Client: The target is a cyclic nucleotide-binding domain-containing protein from Betaproteobacteria.

Its sequence is: MSNFQIEEFSAGQTIFKLGDPATHLYFLEKGEVELIDKNERVFGVIPQGQSFGEAAILSGGIRGASIRAKGDVLCKKINNQEAAELLSTYSPLLVVIMEALLLQQTMNNAVKNT

The starting antibody Fv is: VH: EVQLEQSGAELMKPGASVKISCKATGYNFTLYMIEWIKQRPGHSLEWIGEIYVGSGKTYYNEKVKGKVTFTADASSNTAYMQLSSLTSEDSAVYYCARYSKDGNYWGQGTTLTVSS VL: DIELTQSPATLSVTPGDSVSLSCRASQSVETLLHWYQQKSHESPRLLIKYATTRLSGIPSRFSGSGSGTDFTLSINSVETEDFGVYFCQQINSYPYTFGGGTKLDIK

Predicted structure:
């Protein structure tokens, strides 16, 4: 249960870029982050209390958007291996459900970027 | 430099409502949140909740639901906390604060006294 | 809600003494524990974030340790400006909660 790392980001700092390998899952503890598309447009804001970077759950997952700190931001993060371990402590079915939802989200994002 | 300046002390009667202000200077107000903390005399600090100024998202401690409302006015760089149906248990010093990676910033506090 | 229990409630010491203040959480808060100092008639001041990280401008005589449920704030060689009340706060889970405080008094 104590596999989280804490990382803070300053306003305007990039957390990860579109196309990067998805190595970590993030939980937004304080602050907000912006979702940025391939054309450098902000297309969403993730509020405090939510997660982002869920592509880390997928084997070989790739970042589908860039994420930038809107103001100062506090995150908990888990590498992809630790994320898989965390999910497996509850049920293999949860992993299957999460992968299906992430696939659907990836397809929806591809449609929006066309 | 970041500063949070709160409105002055309030003396109120039970059942009334009051609105406490927190004016922010020295940073881009709409990028950050403002949180509110209560301290009754002889008691510890109590987190009331927070507002993200740009998005308008609010988060309240369950214990104050229905009592407290947060708002913000980006044009005046001011956050507000309204307390309704005041009782003597609402008598306290109220602080606004802002999270920062380099340390928290706090207002000077606003004393609210509710007496019959 | 996560309860934070601070002990002792009051410490009476002479400048130059070294002290340790305890904060115990009702469940693990990992390292998401802050320490504040509040002097009379002042707003709280953040001293230590994330259990161990001292803020810029905080004297090195202040240090924090612990993780999980047991946390300690240490003040090595107390100075007269250090008297006041010390609070711990957890930010691991909603709602954020504070301990009851430890008052550091001059003997």
């Amino acid at each position: 249960m104590s596999n989280f790392q804490i990382e803070e980001f300053s306003a305007g700092q990039t957390i990860f870029k579109l196309g990067d390998p998805a190595t970590h899952l993030y939980f937004l503890e304080k602050g907000e982050v912006e979702l940025i598309d391939k054309n450098e447009r902000v297309f969403g804001v993730i509020p405090q209390g939510q997660s982002f970077g869920e592509a880390a759950i997928l084997s070989g997952g790739i970042r589908g958007a860039s994420i930038r700190a809107k103001g100062d931001v506090l995150c908990k993060k888990i590498n992809n291996q630790e994320a898989a371990e965390l999910l497996s402590t509850y049920s293999p079915l949860l992993v299957v459900i999460m992968e299906a939802l992430l696939l659907q989200q990836t397809m929806n994002n591809a449609v929006k970027n066309t | 430099e970041v500063q949070l300046e709160q409105s002055g002390a309030e003396l109120m009667k039970p059942g009334a409502s009051v609105k406490i202000s927190c004016k922010a200077t020295g940073y881009n107000f709409t990028l950050y949140m403002i949180e509110w903390i209560k301290q009754r005399p002889g008691h510890s600090l109590e987190w009331i909740g927070e507002i993200y100024v740009g998005s308008g998202k609010t988060y309240y401690n369950e214990k104050v639901k229905g009592k407290v409302t947060f708002t913000a006015d980006a044009s005046s760089n001011t956050a507000y906390m309204q307390l309704s149906s005041l009782t003597s248990e609402d008598s306290a010093v109220y602080y606004c604060a802002r999270y920062s990676k380099d340390g928290n910033y706090w207002g000077q506090g606003t004393t609210l006294t509710v007496s019959s | 809600d996560i309860e934070l229990t601070q002990s002792p409630a009051t410490l009476s010491v002479t400048p130059g003494d070294s002290v340790s203040l305890s904060c115990r959480a009702s469940q693990s808060v990992e390292t998401l524990l802050h320490w504040y100092q509040q002097k009379s008639h002042e707003s709280p001041r953040l001293l230590i974030k994330y259990a161990t990280t001292r803020l810029s401008g905080i004297p090195s005589r202040f240090s924090g340790s612990g993780s999980g449920t047991d946390f300690t704030l240490s003040i090595n060689s107390v100075e007269t400006e250090d008297f006041g009340v010390y609070f711990c706060q957890q930010i691991n889970s909603y709602p954020y909660t504070f301990g009851g405080g430890t008052k550091l008094d001059i003997k």

Consultant: All structures and binding effects discussed here are predicted by computation, not measured in a laboratory.

Client: Numbering each chain sequentially, what does heavy-chain S100H do?

Consultant: It scores far below the starting design. Heavy-chain Ser100, in CDR-H3, hydrogen-bonds to the target's Asp72, and with histidine there the antibody cannot be placed reliably on the target. The ring may be too bulky for a spot that suits a small hydroxyl.

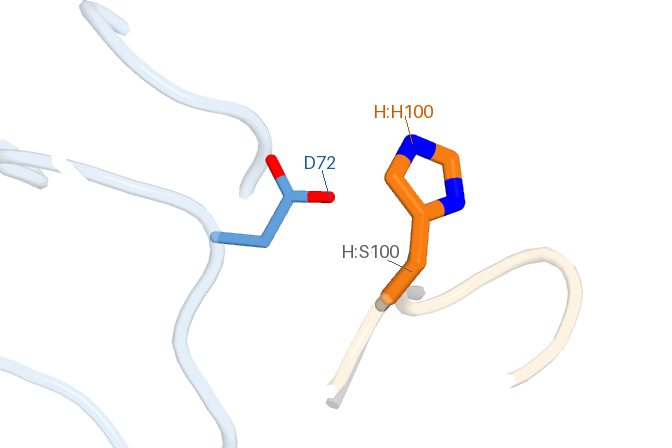
Heavy-chain S100H beside the target's Asp72, with the old side chain in gray, the new one in orange and the target in blue. Dashes in these pictures mark polar contacts in a single prediction; the description keeps to bonds found in a majority of the models.

Client: What about heavy-chain Y52Q together with light-chain Y96W?

Consultant: The modelled interaction gets much weaker. Heavy-chain Tyr52, in CDR-H2, lies against the target's Gly31, Glu32 and Gln48 and hydrogen-bonds to the Gly31 backbone. Light-chain Tyr96, in CDR-L3, rests on the target's Lys30. The mutant has no dependable bound structure. Glutamine may cover too little surface, or tryptophan may crowd the lysine, but the effects cannot be separated.

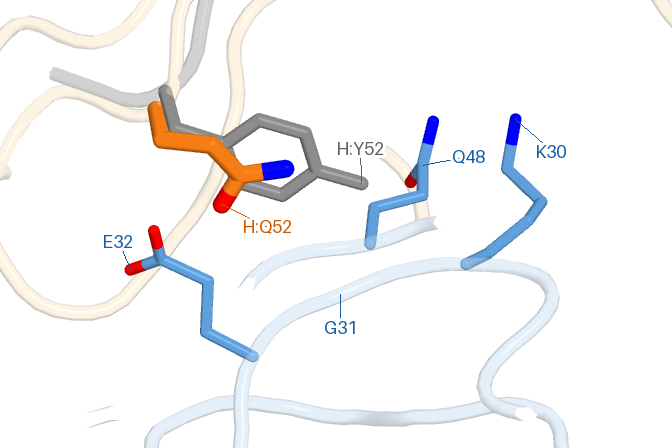
Heavy-chain Y52Q with the target's Lys30, Gly31, Glu32 and Gln48.

Client: And heavy-chain Y99S with light-chain K49R?

Consultant: That pair is predicted to impair binding severely. Both original residues engage the target's Glu8, heavy-chain Tyr99 through a hydrogen bond and light-chain Lys49 through a salt bridge from the framework. The tyrosine also touches the target's Lys30, Asp72 and Val73. Arginine keeps the charge, so the lost ring is the likelier cause, though no trustworthy complex emerges to support that.

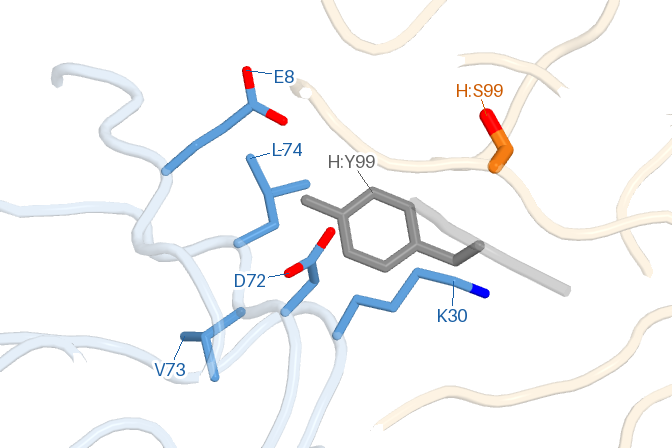
Heavy-chain Y99S among the target's Glu8, Lys30, Asp72, Val73 and Leu74.

Client: How does heavy-chain S100D fare?

Consultant: It scores far below the start. Serine can donate a hydrogen bond to the target's Asp72, whereas aspartate would bring a negative charge up against another. The mutant's position is too uncertain to show this, but together with the histidine result it suggests a need for a small, neutral donor.

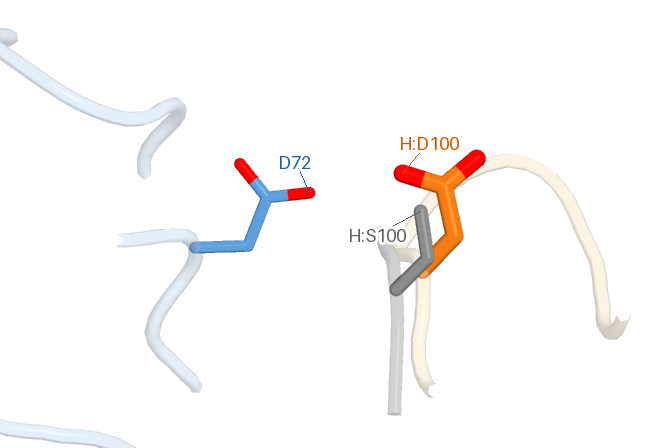
Heavy-chain S100D next to the target's Asp72.

Client: What happens with heavy-chain S55R?

Consultant: The modelled interaction weakens sharply. Heavy-chain Ser55, in CDR-H2, hydrogen-bonds to the target's Glu32. Arginine could in principle form a salt bridge there, yet the mutant finds no convincing fit. Its side chain may simply be too long for the gap.

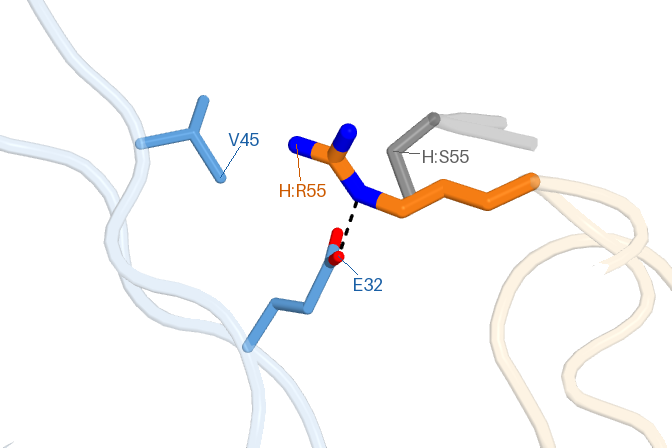
Heavy-chain S55R near the target's Glu32 and Val45.

Client: What does light-chain N92Y change?

Consultant: It scores about level with the start and is not kept. Light-chain Asn92, in CDR-L3, hydrogen-bonds to the target's Lys76, while tyrosine only grazes that lysine and the target's Glu29. Either the bond contributes little or the ring's faint contacts make up for it.

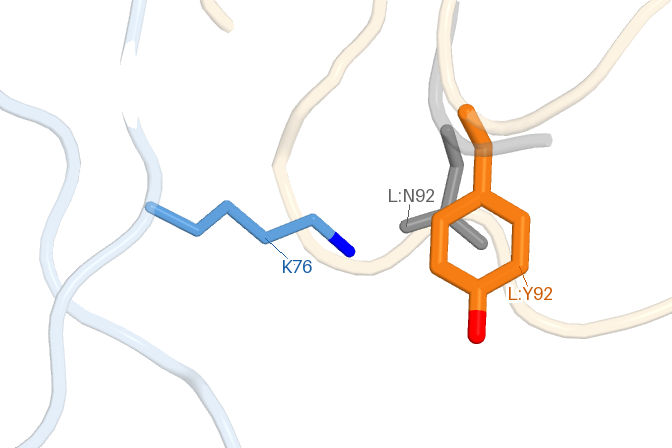
Light-chain N92Y beside the target's Lys76.

Client: Suppose heavy-chain L31D and M33F go in together?

Consultant: They are predicted to impair binding greatly. In CDR-H1, heavy-chain Leu31 leans on the target's Lys70, and heavy-chain Met33 just brushes the target's Lys30. No reliable arrangement emerges after the swaps. The new charge or the rigid ring could be responsible, and this mutant alone cannot say which.

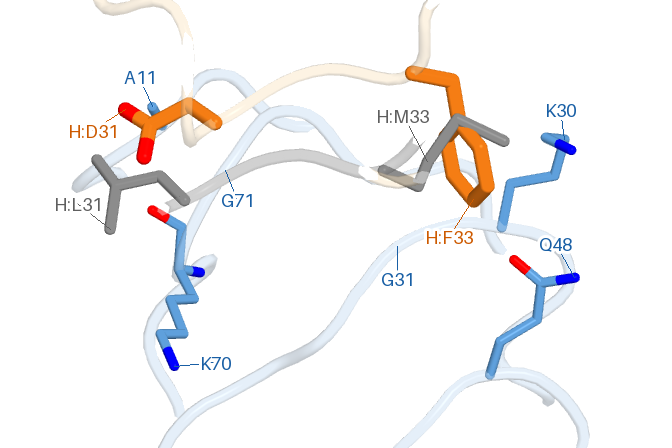
Heavy-chain L31D and M33F with target residues including Lys30, Gly31, Lys70 and Gly71.

Client: How about light-chain Y50H?

Consultant: It scores above the start and becomes the best design so far. Light-chain Tyr50, in CDR-L2, sits against the target's Ile6, Glu8 and Leu74 and hydrogen-bonds to Glu8. Histidine stays against Ile6 and Glu8 but gives up that bond and the Leu74 contact, while light-chain Leu32 gains contact with the target's Glu29. Perhaps the smaller ring lets the light chain settle better on these strands, though the contacts alone do not explain the gain.

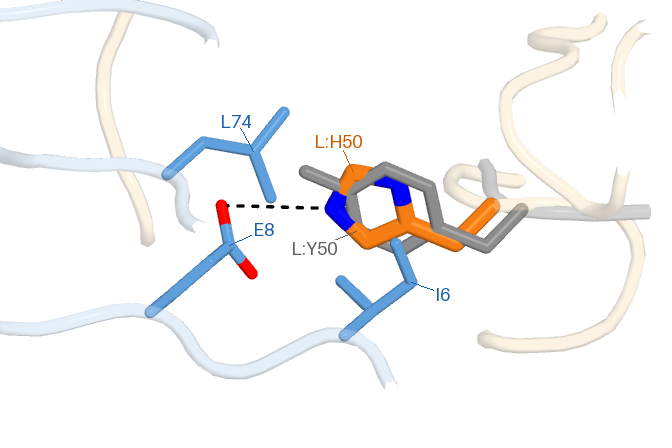
Light-chain Y50H with the target's Ile6, Glu8 and Leu74.

Client: With that histidine carried forward, what does heavy-chain K101Q do?

Consultant: The modelled interaction gets far weaker. Heavy-chain Lys101, in CDR-H3, lies along the target's Glu8 and Asp72, and its backbone hydrogen-bonds to Asp72. The mutant cannot be positioned with confidence. Glutamine could still make the backbone bond, so the likely loss is a positive charge between two acidic residues.

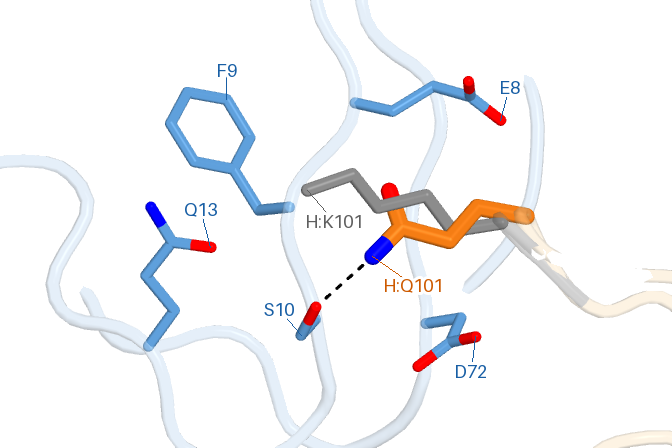
Heavy-chain K101Q with the target's Glu8, Phe9, Ser10, Gln13 and Asp72.

Client: And heavy-chain E50Y?

Consultant: It scores far below the best design so far. Heavy-chain Glu50, in CDR-H2, forms a salt bridge with the target's Lys30 and a hydrogen bond with its Gln48. Tyrosine removes the charge and adds bulk, which plausibly explains why no well-defined complex appears.

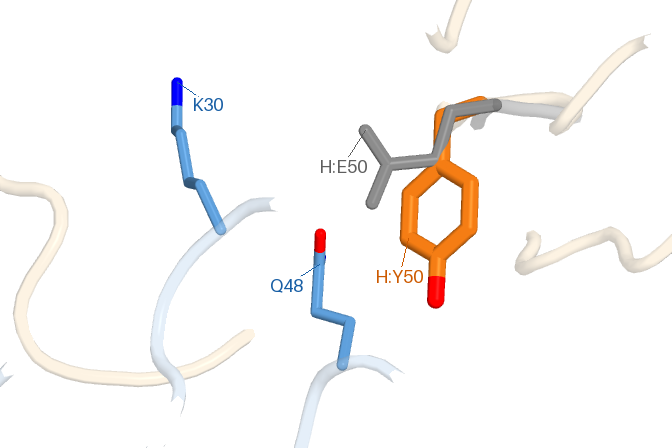
Heavy-chain E50Y beside the target's Lys30 and Gln48.

Client: What comes of heavy-chain K57M?

Consultant: This swap is predicted to impair binding heavily. Heavy-chain Lys57, also in CDR-H2, rests against the target's Pro47, and with methionine the antibody's placement becomes uncertain. Methionine should be able to make a similar nonpolar contact, so the contacts leave this result unexplained.

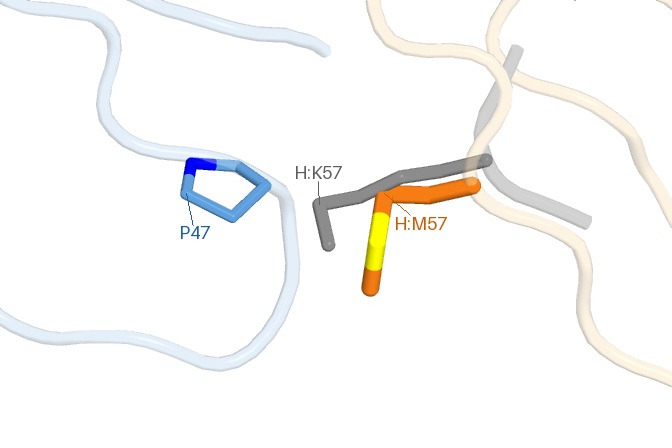
Heavy-chain K57M next to the target's Pro47.

Client: What about heavy-chain M33K?

Consultant: The modelled interaction becomes much weaker. In the best design so far, heavy-chain Met33 lies against the target's Lys30. The mutant yields no credible bound structure, but a lysine here would probably repel Lys30 or compete for its acidic partners on the heavy chain.

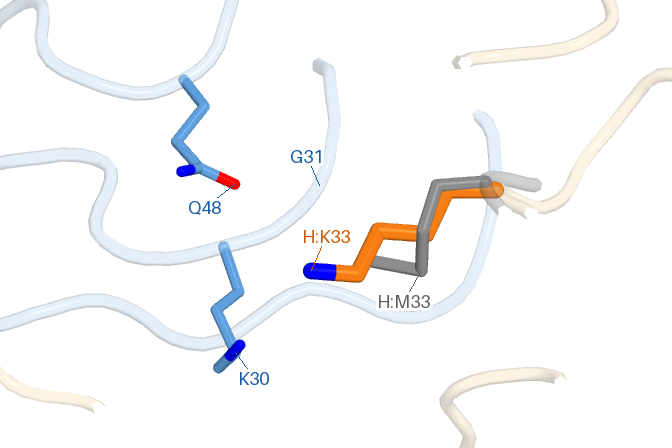
Heavy-chain M33K with the target's Lys30, Gly31 and Gln48.

Client: How do heavy-chain E35Q and light-chain L32N do as a pair?

Consultant: They score far below the best design so far. Heavy-chain Glu35, in CDR-H1, makes a salt bridge with the target's Lys30, and light-chain Leu32, in CDR-L1, touches the target's Ile6, Glu29 and Lys76. One swap removes a charge and the other a nonpolar surface. Either could account for the loss, and the new contacts are too uncertain to read.

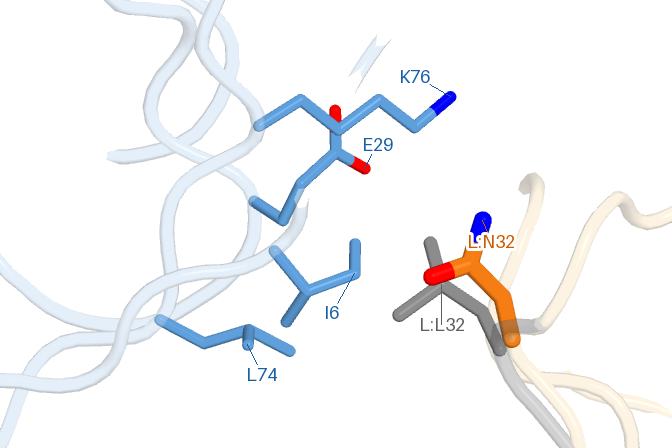
Light-chain L32N, laid onto the earlier design's pose, with the target's Ile6, Glu29, Leu74 and Lys76.

Client: What is the effect of heavy-chain Y32N?

Consultant: Predicted binding is essentially unchanged, so tyrosine stays. Heavy-chain Tyr32, in CDR-H1, covers the target's Gly71 and Asp72 and hydrogen-bonds to Asp72. Asparagine loses the packing but bonds to the Asp72 backbone, which suggests that a polar link to this loop can be enough without the ring.

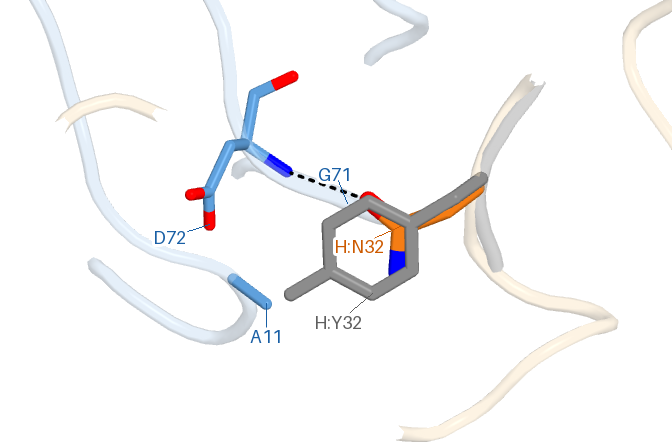
Heavy-chain Y32N near the target's Ala11, Gly71 and Asp72.

Client: And heavy-chain L31D with light-chain I91F?

Consultant: The modelled interaction gets stronger, making this the best design so far. Light-chain Ile91, in CDR-L3, only skims the target's Glu29 and Leu74, whereas phenylalanine settles against its Lys30 and Leu74. Heavy-chain Asp31 keeps leucine's contact with the target's Lys70, and heavy-chain Tyr32 gains a hydrogen bond to the target's Asp72 backbone.

The ring may fill spare room, and aspartate may suit the nearby lysine, but neither swap can be credited alone. Since aspartate is accommodated here, heavy-chain M33F looks the likelier problem in the earlier pair.

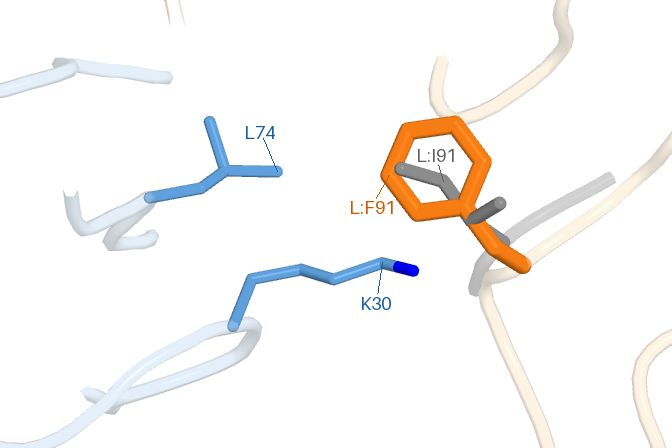
Light-chain I91F beside the target's Lys30 and Leu74.

Client: Keeping both swaps, what does heavy-chain K57G do?

Consultant: It scores below the best design so far. Glycine loses the lysine's contact with the target's Pro47 and makes no lasting one of its own. Heavy-chain Glu50 and Tyr52 lose hydrogen bonds to the target's Gln48, and light-chain Leu32 parts from its Glu29.

The backbones of heavy-chain Thr30 and Asp31 gain bonds to the target's Lys70 and Gly71, respectively, and light-chain Tyr94 meets its Gln48, but apparently these do not compensate. Given the methionine result too, lysine's combination of length and charge may help position this loop.

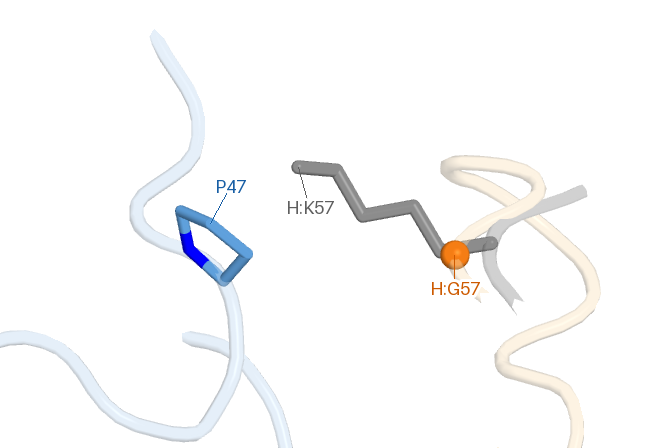
Heavy-chain K57G next to the target's Pro47.

Client: How does heavy-chain M33N fare?

Consultant: It is predicted to improve binding and is kept. By now heavy-chain Met33 only brushes the target's Gly31, and asparagine touches its Lys30 just as lightly. Elsewhere, heavy-chain Asp31 gains a backbone-to-backbone hydrogen bond with the target's Gly71.

Against that, heavy-chain Tyr32 and Tyr99 lose bonds to the target's backbone at Asp72 and Val73, light-chain Tyr96 leaves its Lys30, and heavy-chain Asp102 comes close to the like-charged Asp72. These mixed changes do not clearly explain the gain. A compact, neutral side chain may fit here more easily than methionine, phenylalanine or lysine.

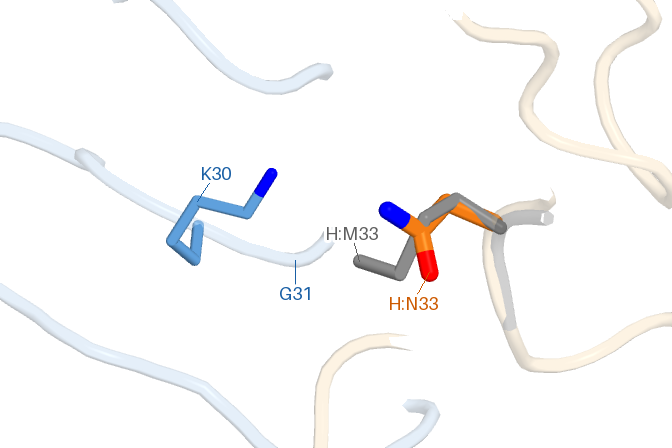
Heavy-chain M33N with the target's Lys30 and Gly31.

Client: Which design is best overall?

Consultant: The one combining heavy-chain L31D and M33N with light-chain Y50H and I91F. It scores far above the start, and its interface is predicted with confidence.

Its sequence is: VH: EVQLEQSGAELMKPGASVKISCKATGYNFTDYNIEWIKQRPGHSLEWIGEIYVGSGKTYYNEKVKGKVTFTADASSNTAYMQLSSLTSEDSAVYYCARYSKDGNYWGQGTTLTVSS VL: DIELTQSPATLSVTPGDSVSLSCRASQSVETLLHWYQQKSHESPRLLIKHATTRLSGIPSRFSGSGSGTDFTLSINSVETEDFGVYFCQQFNSYPYTFGGGTKLDIK

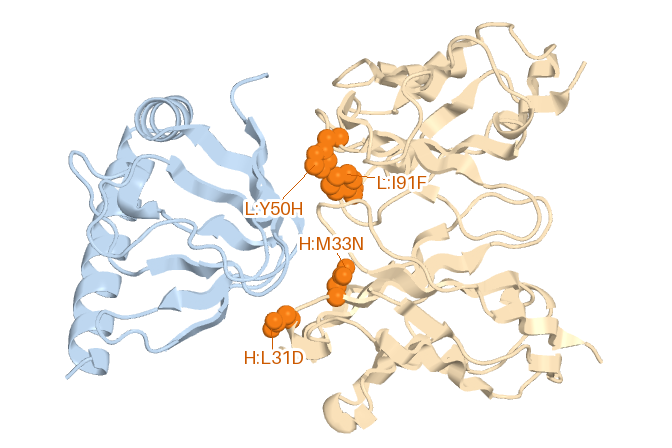
The final complex, with the target in pale blue, the antibody in pale orange and the side chains that differ from the start as orange spheres.

Client: So what does this target want from a binder?

Consultant: The predictions favor matched charges: acidic heavy-chain Glu35 and Glu50 around the target's Lys30, and basic light-chain Lys49 and heavy-chain Lys101 by its Glu8 and Asp72. They also favor small hydrogen-bond donors, heavy-chain Ser55 and Ser100, facing the target's Glu32 and Asp72. Aromatic heavy-chain Tyr52 and Tyr99 and light-chain Phe91 supply packing, although the evidence for these, as for heavy-chain Glu35 and light-chain Lys49, comes from contacts and paired swaps.

Among the residues tried, histidine is preferred at light-chain position 50, asparagine at heavy-chain position 33 and lysine at heavy-chain position 57, while aspartate fits at heavy-chain position 31. Heavy-chain position 32 and light-chain position 92 show some tolerance. The predictions argue against enlarging either serine, placing an acid at heavy-chain position 100, putting a large ring or positive charge at heavy-chain position 33, or removing the charges that face the target's Lys30, Glu8 and Asp72.